The target is a Bet v I/Major latex protein domain-containing protein from Proteaceae.

Target sequence: MGLTGKFTFEMEIKSPADKYFDGWKDIGALFSKAIPDGIHKSEVHEGDGRSVGSINSYCFVLGGNTVASIKAKAETIDEENKTVTFSACGGHHEELYSKYTLNVQVLTKHGKNLVEGTIDYEKLNEEIPEPINYLDVAIKFAKGLDAHLLQA

Starting minibinder: SRLEERIKNLEDEVEIAEMNVALFWRRWQAAGGETRAQLRRVYEAWVRLRDMLRAKLAEARAELAAQ

Here is the predicted structure of the unmutated complex.
């Protein structure tokens, strides 16, 4: 086991699969709209915010009402398989994890649209807790994006 | 109210967590080898997140009742 680990999530979505995938590619513009609590915010740090290589910064709640920020880069976008990968590249996570990546795939099984996410991480040491708060934020965005798209 | 809206969001998130707990429990039971150990860890992570969300929900409900 050691310092590396993996979380996986799955959630049914009601939005059209193409629009939902586009929303994940556009997370830098949609983060605050998907989680509209006035705390979860994002901005473009480098690039256009939605292409491979773009870097966005995100503010989110880290347990105990603490607000933290991270920077994340869009590493890959696979339009055919509706898969996108992000990697953390700055901010609060550098104090806790040497690696954190999120891979998201939108897929259809048995007539239902689903989102599957995989978080791969490496802790800086064994005393660091698993990144449950980051899984929580991923779920909040995954849920909020679907709700946001359905309002339109 | 904003507190009532927060409670509704937490209820939805608990439901998502409960569905993933059930899903990864089933996948863990059906798997073998190295995959089984990894799925057990995923299941356990979901149990922890579910419990954290349930605690936040209980706290928010108590706050509303005190108003």
């Amino acid at each position: 086991m050691g310092l590396t680990g993996k979380f996986t999530f799955e959630m049914e979505i009601k939005s059209p699969a193409d629009k939902y995938f586009d929303g994940w590619k556009d997370i830098g513009a949609l983060f605050s709209k998907a989680i509209p609590d006035g705390i979860h915010k994002s901005e473009v740090h480098e690039g256009d915010g939605r292409s491979v290589g773009s870097i966005n910064s995100y503010c989110f709640v880290l347990g105990g009402n603490t607000v933290a920020s991270i920077k994340a880069k869009a590493e890959t976008i696979d339009e055919e398989n509706k898969t996108v990968t992000f990697s953390a590249c700055g901010g609060h996570h550098e104090e806790l994890y040497s690696k954190y990546t999120l891979n998201v795939q939108v897929l259809t099984k048995h007539g239902k649209n689903l989102v599957e996410g995989t978080i791969d991480y490496e802790k800086l040491n064994e005393e660091i807790p698993e990144p449950i708060n980051y899984l929580d934020v991923a779920i909040k965005f995954a849920k909020g994006l679907d709700a946001h798209l359905l309002q339109a | 109210s904003r507190l009532e809206e927060r409670i509704k969001n937490l209820e939805d998130e608990v439901e998502i967590a409960e569905m993933n707990v059930a899903l990864f429990w089933r996948r863990w039971q059906a798997a073998g080898g190295e995959t089984r150990a990894q799925l057990r860890r995923v299941y356990e992570a979901w149990v922890r997140l579910r419990d954290m969300l349930r605690a936040k929900l209980a706290e928010a409900r108590a706050e509303l009742a005190a108003q």

All structures and outcomes here were computed with a structural model and, though plausible, have not been tested by experiment.

## Design 1: positions 46 and 52

The starting binder, the first reference, received methionine in place of Trp46 and valine in place of Met52. Trp46 had hydrogen-bonded to the target's Thr8 backbone and touched Phe9, Leu135 and Ile139; Met52 had touched Asp136. Computed binding went down. No reliable pose emerged to separate the swaps' effects.

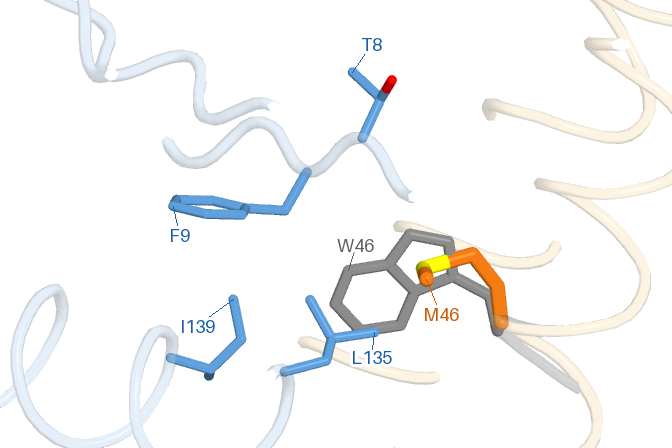
Methionine (orange) in place of Trp46 (gray), overlaid on the earlier pose, with target Thr8, Phe9, Leu135 and Ile139 (blue). In every panel, a dashed line is a polar contact in that particular model; the text goes by what most predictions agree on, which may be fewer bonds.

## Design 2: positions 16, 24 and 49

Serine went in place of Ile16, asparagine in place of Phe24 and lysine in place of Leu49. On the target, Ile16 had touched Met11, Ile139 and Lys143; Phe24, Thr8; and Leu49, Ile132, Leu135 and Asp136. This was a far poorer predicted binder. Its placement was uncertain, and lost hydrophobic packing probably contributed.

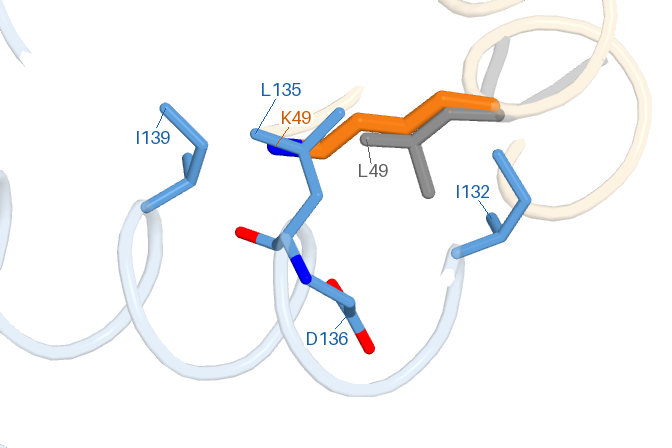
Lysine in place of Leu49, overlaid on the earlier pose, with target Ile132, Leu135 and Asp136.

## Design 3: positions 38, 42 and 56

The swaps were glutamate in place of Gln38, serine in place of Val42 and glutamine in place of Lys56. Gln38 had rested against target Lys6, Val42 had grazed Lys6 and Thr8, and Lys56 had formed a salt bridge with Asp136. Computed binding went up sharply, making this the reference.

Glu38 gained a salt bridge to target Lys6, and Ser42 hydrogen-bonded to the Thr8 backbone, while Gln56 made no lasting contact. A small hydroxyl suits exposed strand backbone, so the new polar pairings may have outweighed the lost bridge, though no swap was tested alone.

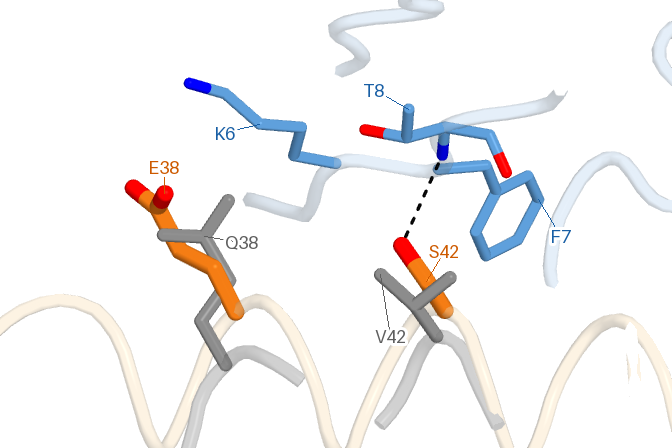
Serine in place of Val42 and glutamate in place of Gln38, with target Lys6, Phe7 and Thr8.

## Design 4: position 16

Tyrosine was tried in place of Ile16, which had nestled against target Met11, Ile139 and Lys143. Computed binding fell steeply. Tyr16 kept Met11 and Ile139 and bonded to the target's Glu10 backbone, but binder Asn20 lost its own bond there, and Leu23 and Phe24 lost packing. The larger ring probably disturbed its neighbours' fit.

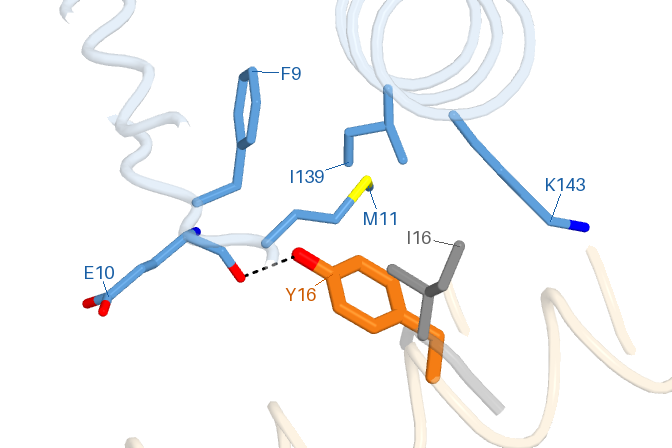
Tyrosine in place of Ile16, with target Glu10, Met11, Ile139 and Lys143.

## Design 5: positions 13, 49 and 53

This design had tryptophan in place of Glu13, glycine in place of Leu49 and glutamate in place of Leu53. Glu13 had paired with target Lys140, Leu49 had covered Ile132, Leu135 and Asp136, and Leu53 had brushed Asp136 and Lys140. It was a much poorer predicted binder. With no dependable pose, lost charge pairing and glycine's weak helix formation were only possible causes.

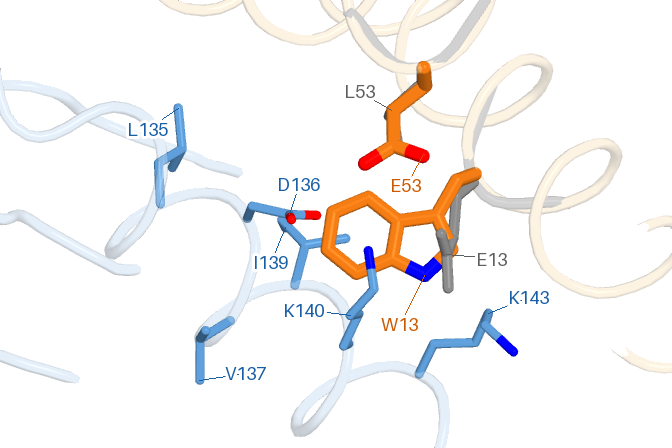
Tryptophan in place of Glu13 and glutamate in place of Leu53, overlaid on the earlier pose, with target Asp136, Lys140 and Lys143.

## Design 6: positions 20, 23 and 46

Alanine went in place of Asn20, arginine in place of Leu23 and leucine in place of Trp46. Asn20 and Trp46 had bonded to the target backbone at Glu10 and Thr8 respectively, and Leu23 had touched Glu10. Computed binding dropped far below the reference. The binder lay differently, with Arg23 at target Asp37 and Ile39 and Leu46 at Asn65, perhaps because its hold on the strand had weakened.

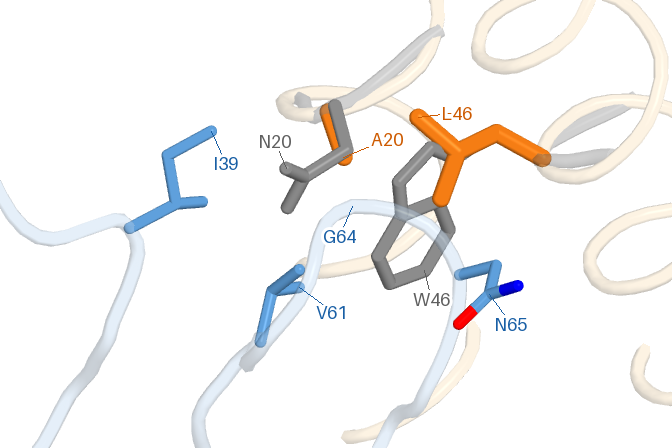
Leucine in place of Trp46 and alanine in place of Asn20, with the old binder overlaid on the new pose near target Ile39, Val61 and Asn65.

## Design 7: position 9

The only swap was glutamine in place of Asn9, a hydrogen-bond partner of target Lys143. Computed binding went down markedly. Gln9 found no stable partner, and binder Glu13 also left Lys143, suggesting that the amide's reach mattered.

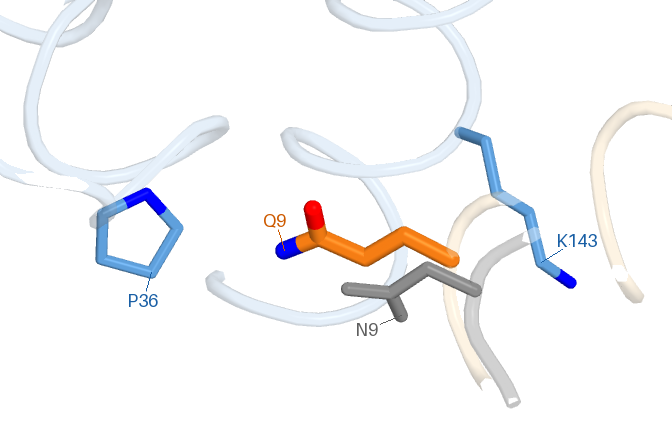
Glutamine in place of Asn9, with target Pro36 and Lys143.

## Design 8: position 46

Leucine was tried alone in place of Trp46, which had bonded to target Thr8 and lain against Phe9, Leu135 and Ile139. The result was a better predicted binder and the new reference. Leu46 only skimmed those residues, but binder Asn20 and Phe24 now reached target Phe9. Less bulk may have let the first helix settle closer. Design 6's loss therefore probably involved its other swaps.

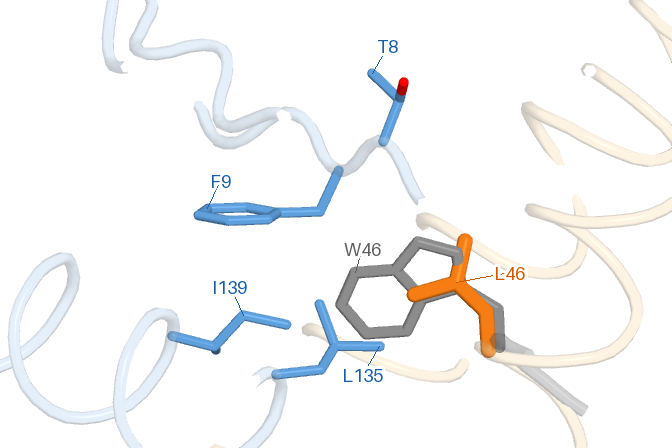
Leucine in place of Trp46, with target Thr8, Phe9, Leu135 and Ile139.

## Design 9: position 59

Alanine went in place of Glu59, which had no lasting target contact. Computed binding held about level. Alanine likewise stayed clear of the interface.

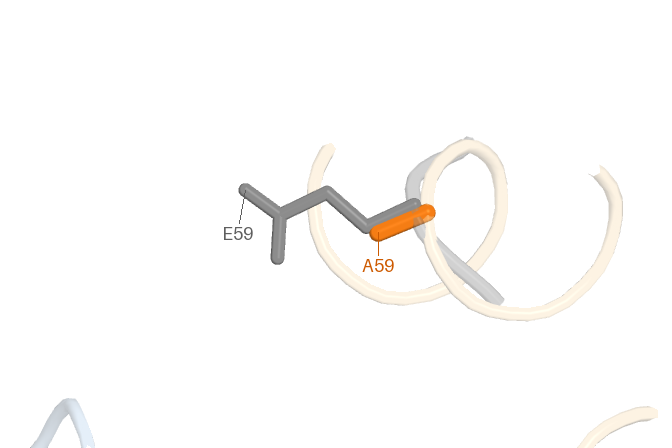
Alanine in place of Glu59, with no target residue near enough to draw.

## Design 10: position 41

This design put glutamine in place of Arg41, which had leaned on target Gly5 and Phe7. Computed binding hardly moved. Gln41 kept Gly5 and bonded to the Lys6 backbone, possibly an even trade.

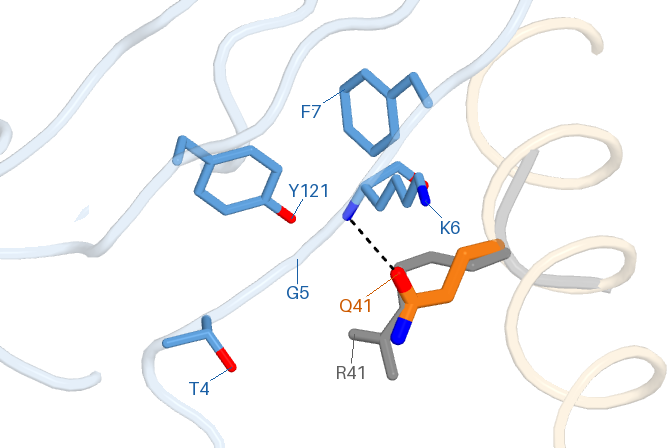
Glutamine in place of Arg41, with target Gly5, Lys6 and Phe7.

## Design 11: positions 39 and 46

Histidine went in place of both Leu39, which had no regular target contact, and Leu46, which had skimmed target Thr8, Phe9, Leu135 and Ile139. Computed binding went up, and this became the reference.

His46 restored the bond to the target's Thr8 backbone and packed against Phe9 and Leu135. Binder Ile16 gained contact with target Ile139, and Ser42 with Phe7, while Phe24 lost Phe9. Histidine may offer tryptophan's hydrogen bond with less bulk. His39 stayed off the target, but its contribution could not be excluded.

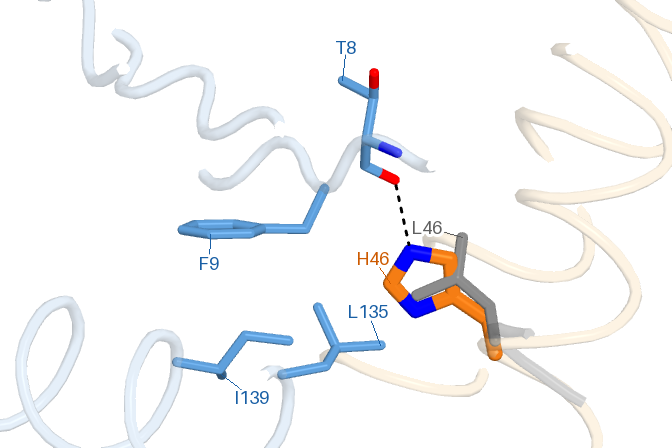
Histidine in place of Leu46, with target Thr8, Phe9, Leu135 and Ile139.

## Design 12: positions 9 and 42

The swaps were glutamate in place of Asn9, which had bonded to target Lys143, and glutamine in place of Ser42, which had engaged Phe7 and Thr8. This was a poorer predicted binder. Gln42 kept the backbone bond, but Glu9 scarcely reached Lys143, and binder Arg41 and Arg48 lost packing. Either swap could have been responsible.

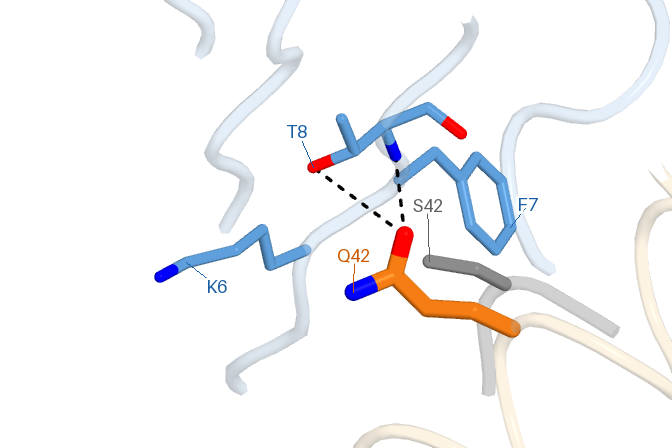
Glutamine in place of Ser42, with target Lys6, Phe7 and Thr8.

## Design 13: positions 48 and 52

Threonine went in place of Arg48 and asparagine in place of Met52, which had touched target Ile132 and Asp136 respectively. Computed binding was essentially unchanged. Thr48 kept Ile132, Asn52 merely grazed it, and binder Arg41 lost a salt bridge to target Glu130, so the lost contacts seemed dispensable.

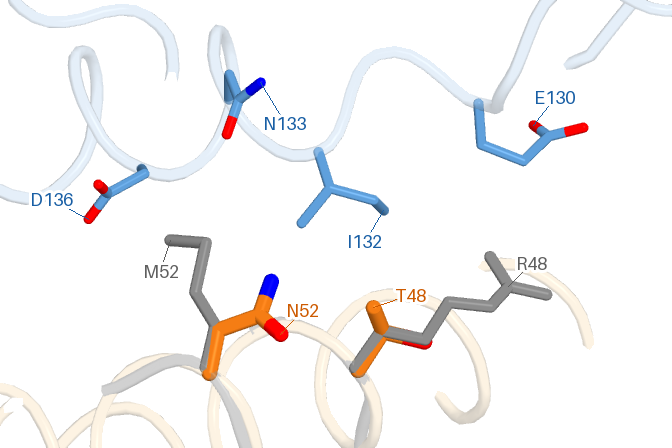
Threonine in place of Arg48 and asparagine in place of Met52, with target Glu130, Ile132 and Asp136.

## Design 14: positions 16 and 49

This design carried lysine in place of Ile16 and asparagine in place of Leu49, which together had covered target Met11, Ile132, Leu135 and Ile139. Computed binding fell heavily. No trustworthy pose resulted; as in design 2, polar side chains probably suited this hydrophobic surface poorly.

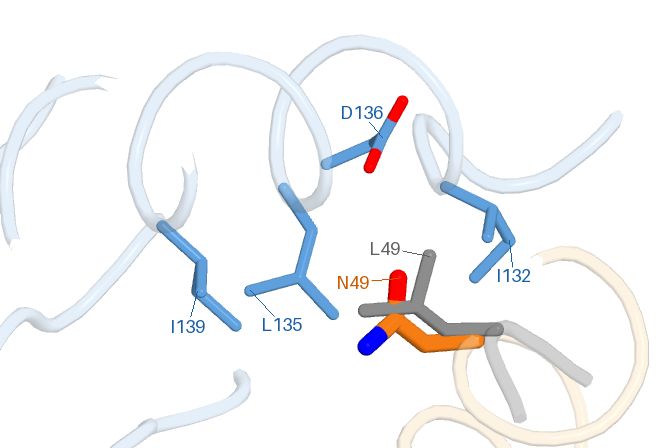
Asparagine in place of Leu49, overlaid on the earlier pose, with target Ile132, Leu135 and Asp136.

## Design 15: positions 13 and 41

Aspartate went in place of Glu13 and serine in place of Arg41, the salt-bridge partners of target Lys140 and Glu130 respectively. Computed binding stayed about the same. Asp13 paired with target Lys140 and Lys143, and Ser41 bonded to the Lys6 backbone, perhaps offsetting the Lys143 contacts lost by binder Asn9 and Asp12.

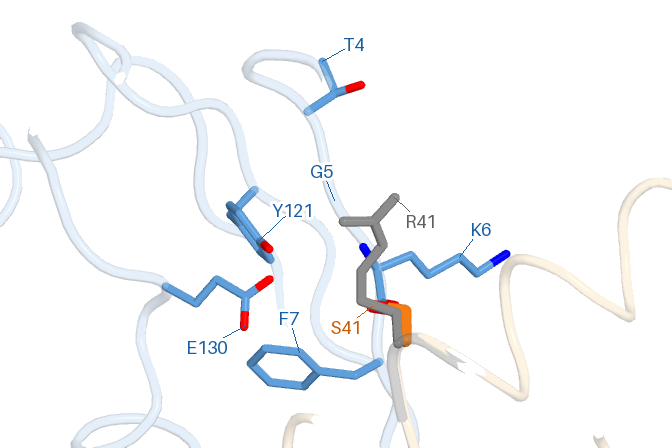
Serine in place of Arg41, with target Gly5, Lys6 and Glu130.

## Design 16: positions 38 and 45

The swaps were phenylalanine in place of Glu38, which had touched target Lys6, and isoleucine in place of Ala45, which had touched Phe7. It was a comparable predicted binder. Both contacts survived, and Phe38 added target Phe7 and Ile45 added Glu130, without evident benefit.

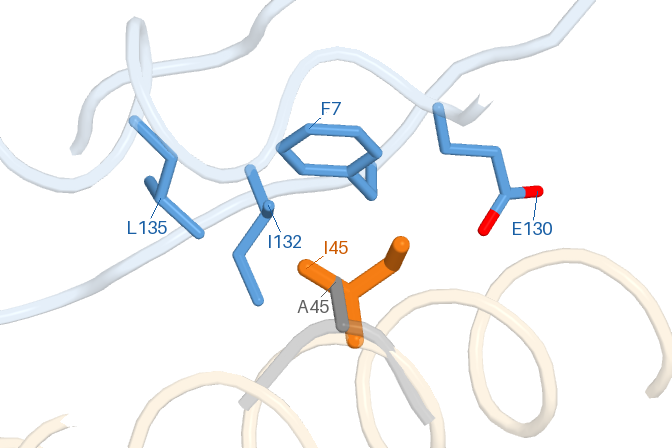
Isoleucine in place of Ala45, with target Phe7 and Glu130.

## Design 17: positions 27 and 48

Tyrosine went in place of Arg27, salt-bridged to target Glu10, and asparagine in place of Arg48, which had touched Ile132. Computed binding went far down. The binder shifted, and neither new residue held a contact. Since position 48 had tolerated threonine, the lost bridge was the likelier cause.

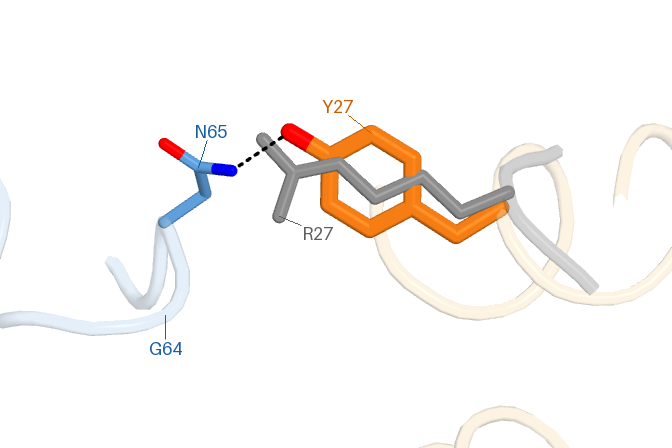
Tyrosine in place of Arg27, with the old binder overlaid on the new pose near target Gly64 and Asn65.

## Design 18: positions 48, 59 and 63

This design had glutamate in place of Arg48 and alanine in place of both Glu59 and Glu63. Only Arg48 had consistently touched the target, at Ile132. Computed binding changed little. Glu48 kept that contact, suggesting that charge mattered little there.

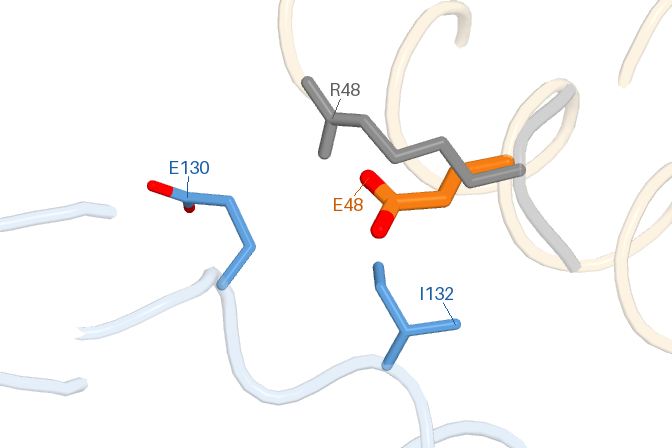
Glutamate in place of Arg48, with target Glu130 and Ile132.

## Design 19: positions 42, 48 and 52

Aspartate went in place of Ser42, tryptophan in place of Arg48 and lysine in place of Met52. On the target, Ser42 had engaged Phe7 and Thr8; Arg48, Ile132; and Met52, Asp136. The outcome was a far poorer predicted binder. Those partners were retained, with Lys52 now salt-bridging to target Asp136 and bonding to Asn133, although binder Arg41 left Gly5 and Lys6. The contacts did not readily explain so large a drop.

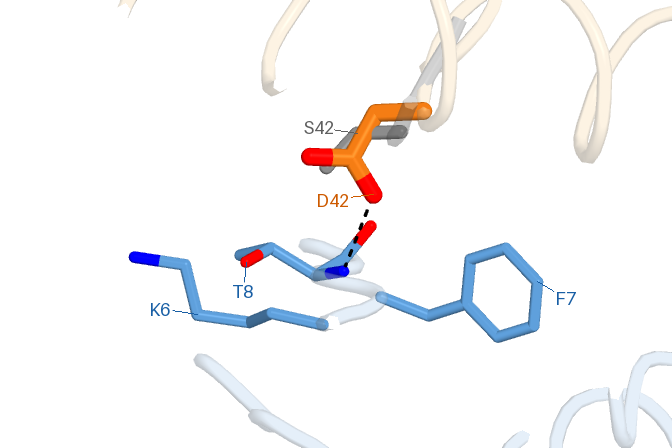
Aspartate in place of Ser42, with target Lys6, Phe7 and Thr8.

## What the predictions favored

Design 11 ranked highest and was a far better predicted binder than the start, carrying Glu38, Ser42 and Gln56 from design 3, plus His39 and His46.

Final sequence: SRLEERIKNLEDEVEIAEMNVALFWRRWQAAGGETRAEHRRSYEAHVRLRDMLRAQLAEARAELAAQ

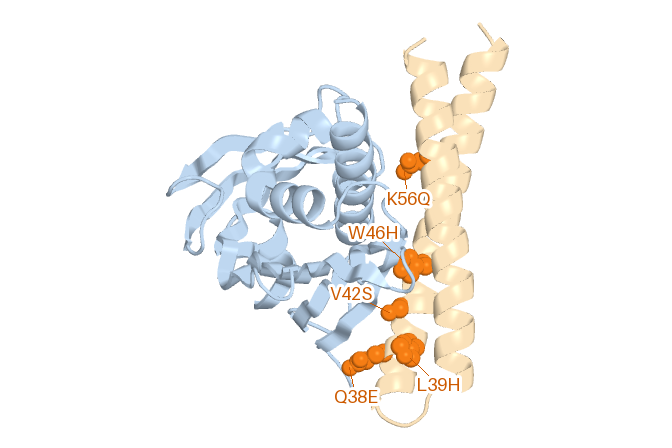
The final complex, with the target pale blue, the binder pale orange and side chains differing from the start as orange spheres.

The predictions favored a binder that hydrogen-bonded to the target's strand backbone at Thr8 and Glu10 while covering the adjacent hydrophobic helix surface. Binder Asn20, Ser42 and His46 supplied those bonds, and Ile16 and Leu49 supplied medium-sized aliphatic packing. Around them, the favored pattern was a short amide at binder position 9 for target Lys143, an acid at 13 for Lys140, and probably arginine at 27 for Glu10.

Single swaps argued against tyrosine at binder position 16, glutamine at 9 and tryptophan at 46. Combined swaps argued, less directly, against polar residues at 16 and 49, glycine at 49, and glutamine or aspartate at 42. Positions 38, 41, 45, 48, 52, 59 and 63 tolerated some changes without predicted gain, so preserving the central fit appeared to matter more than adding contacts around it.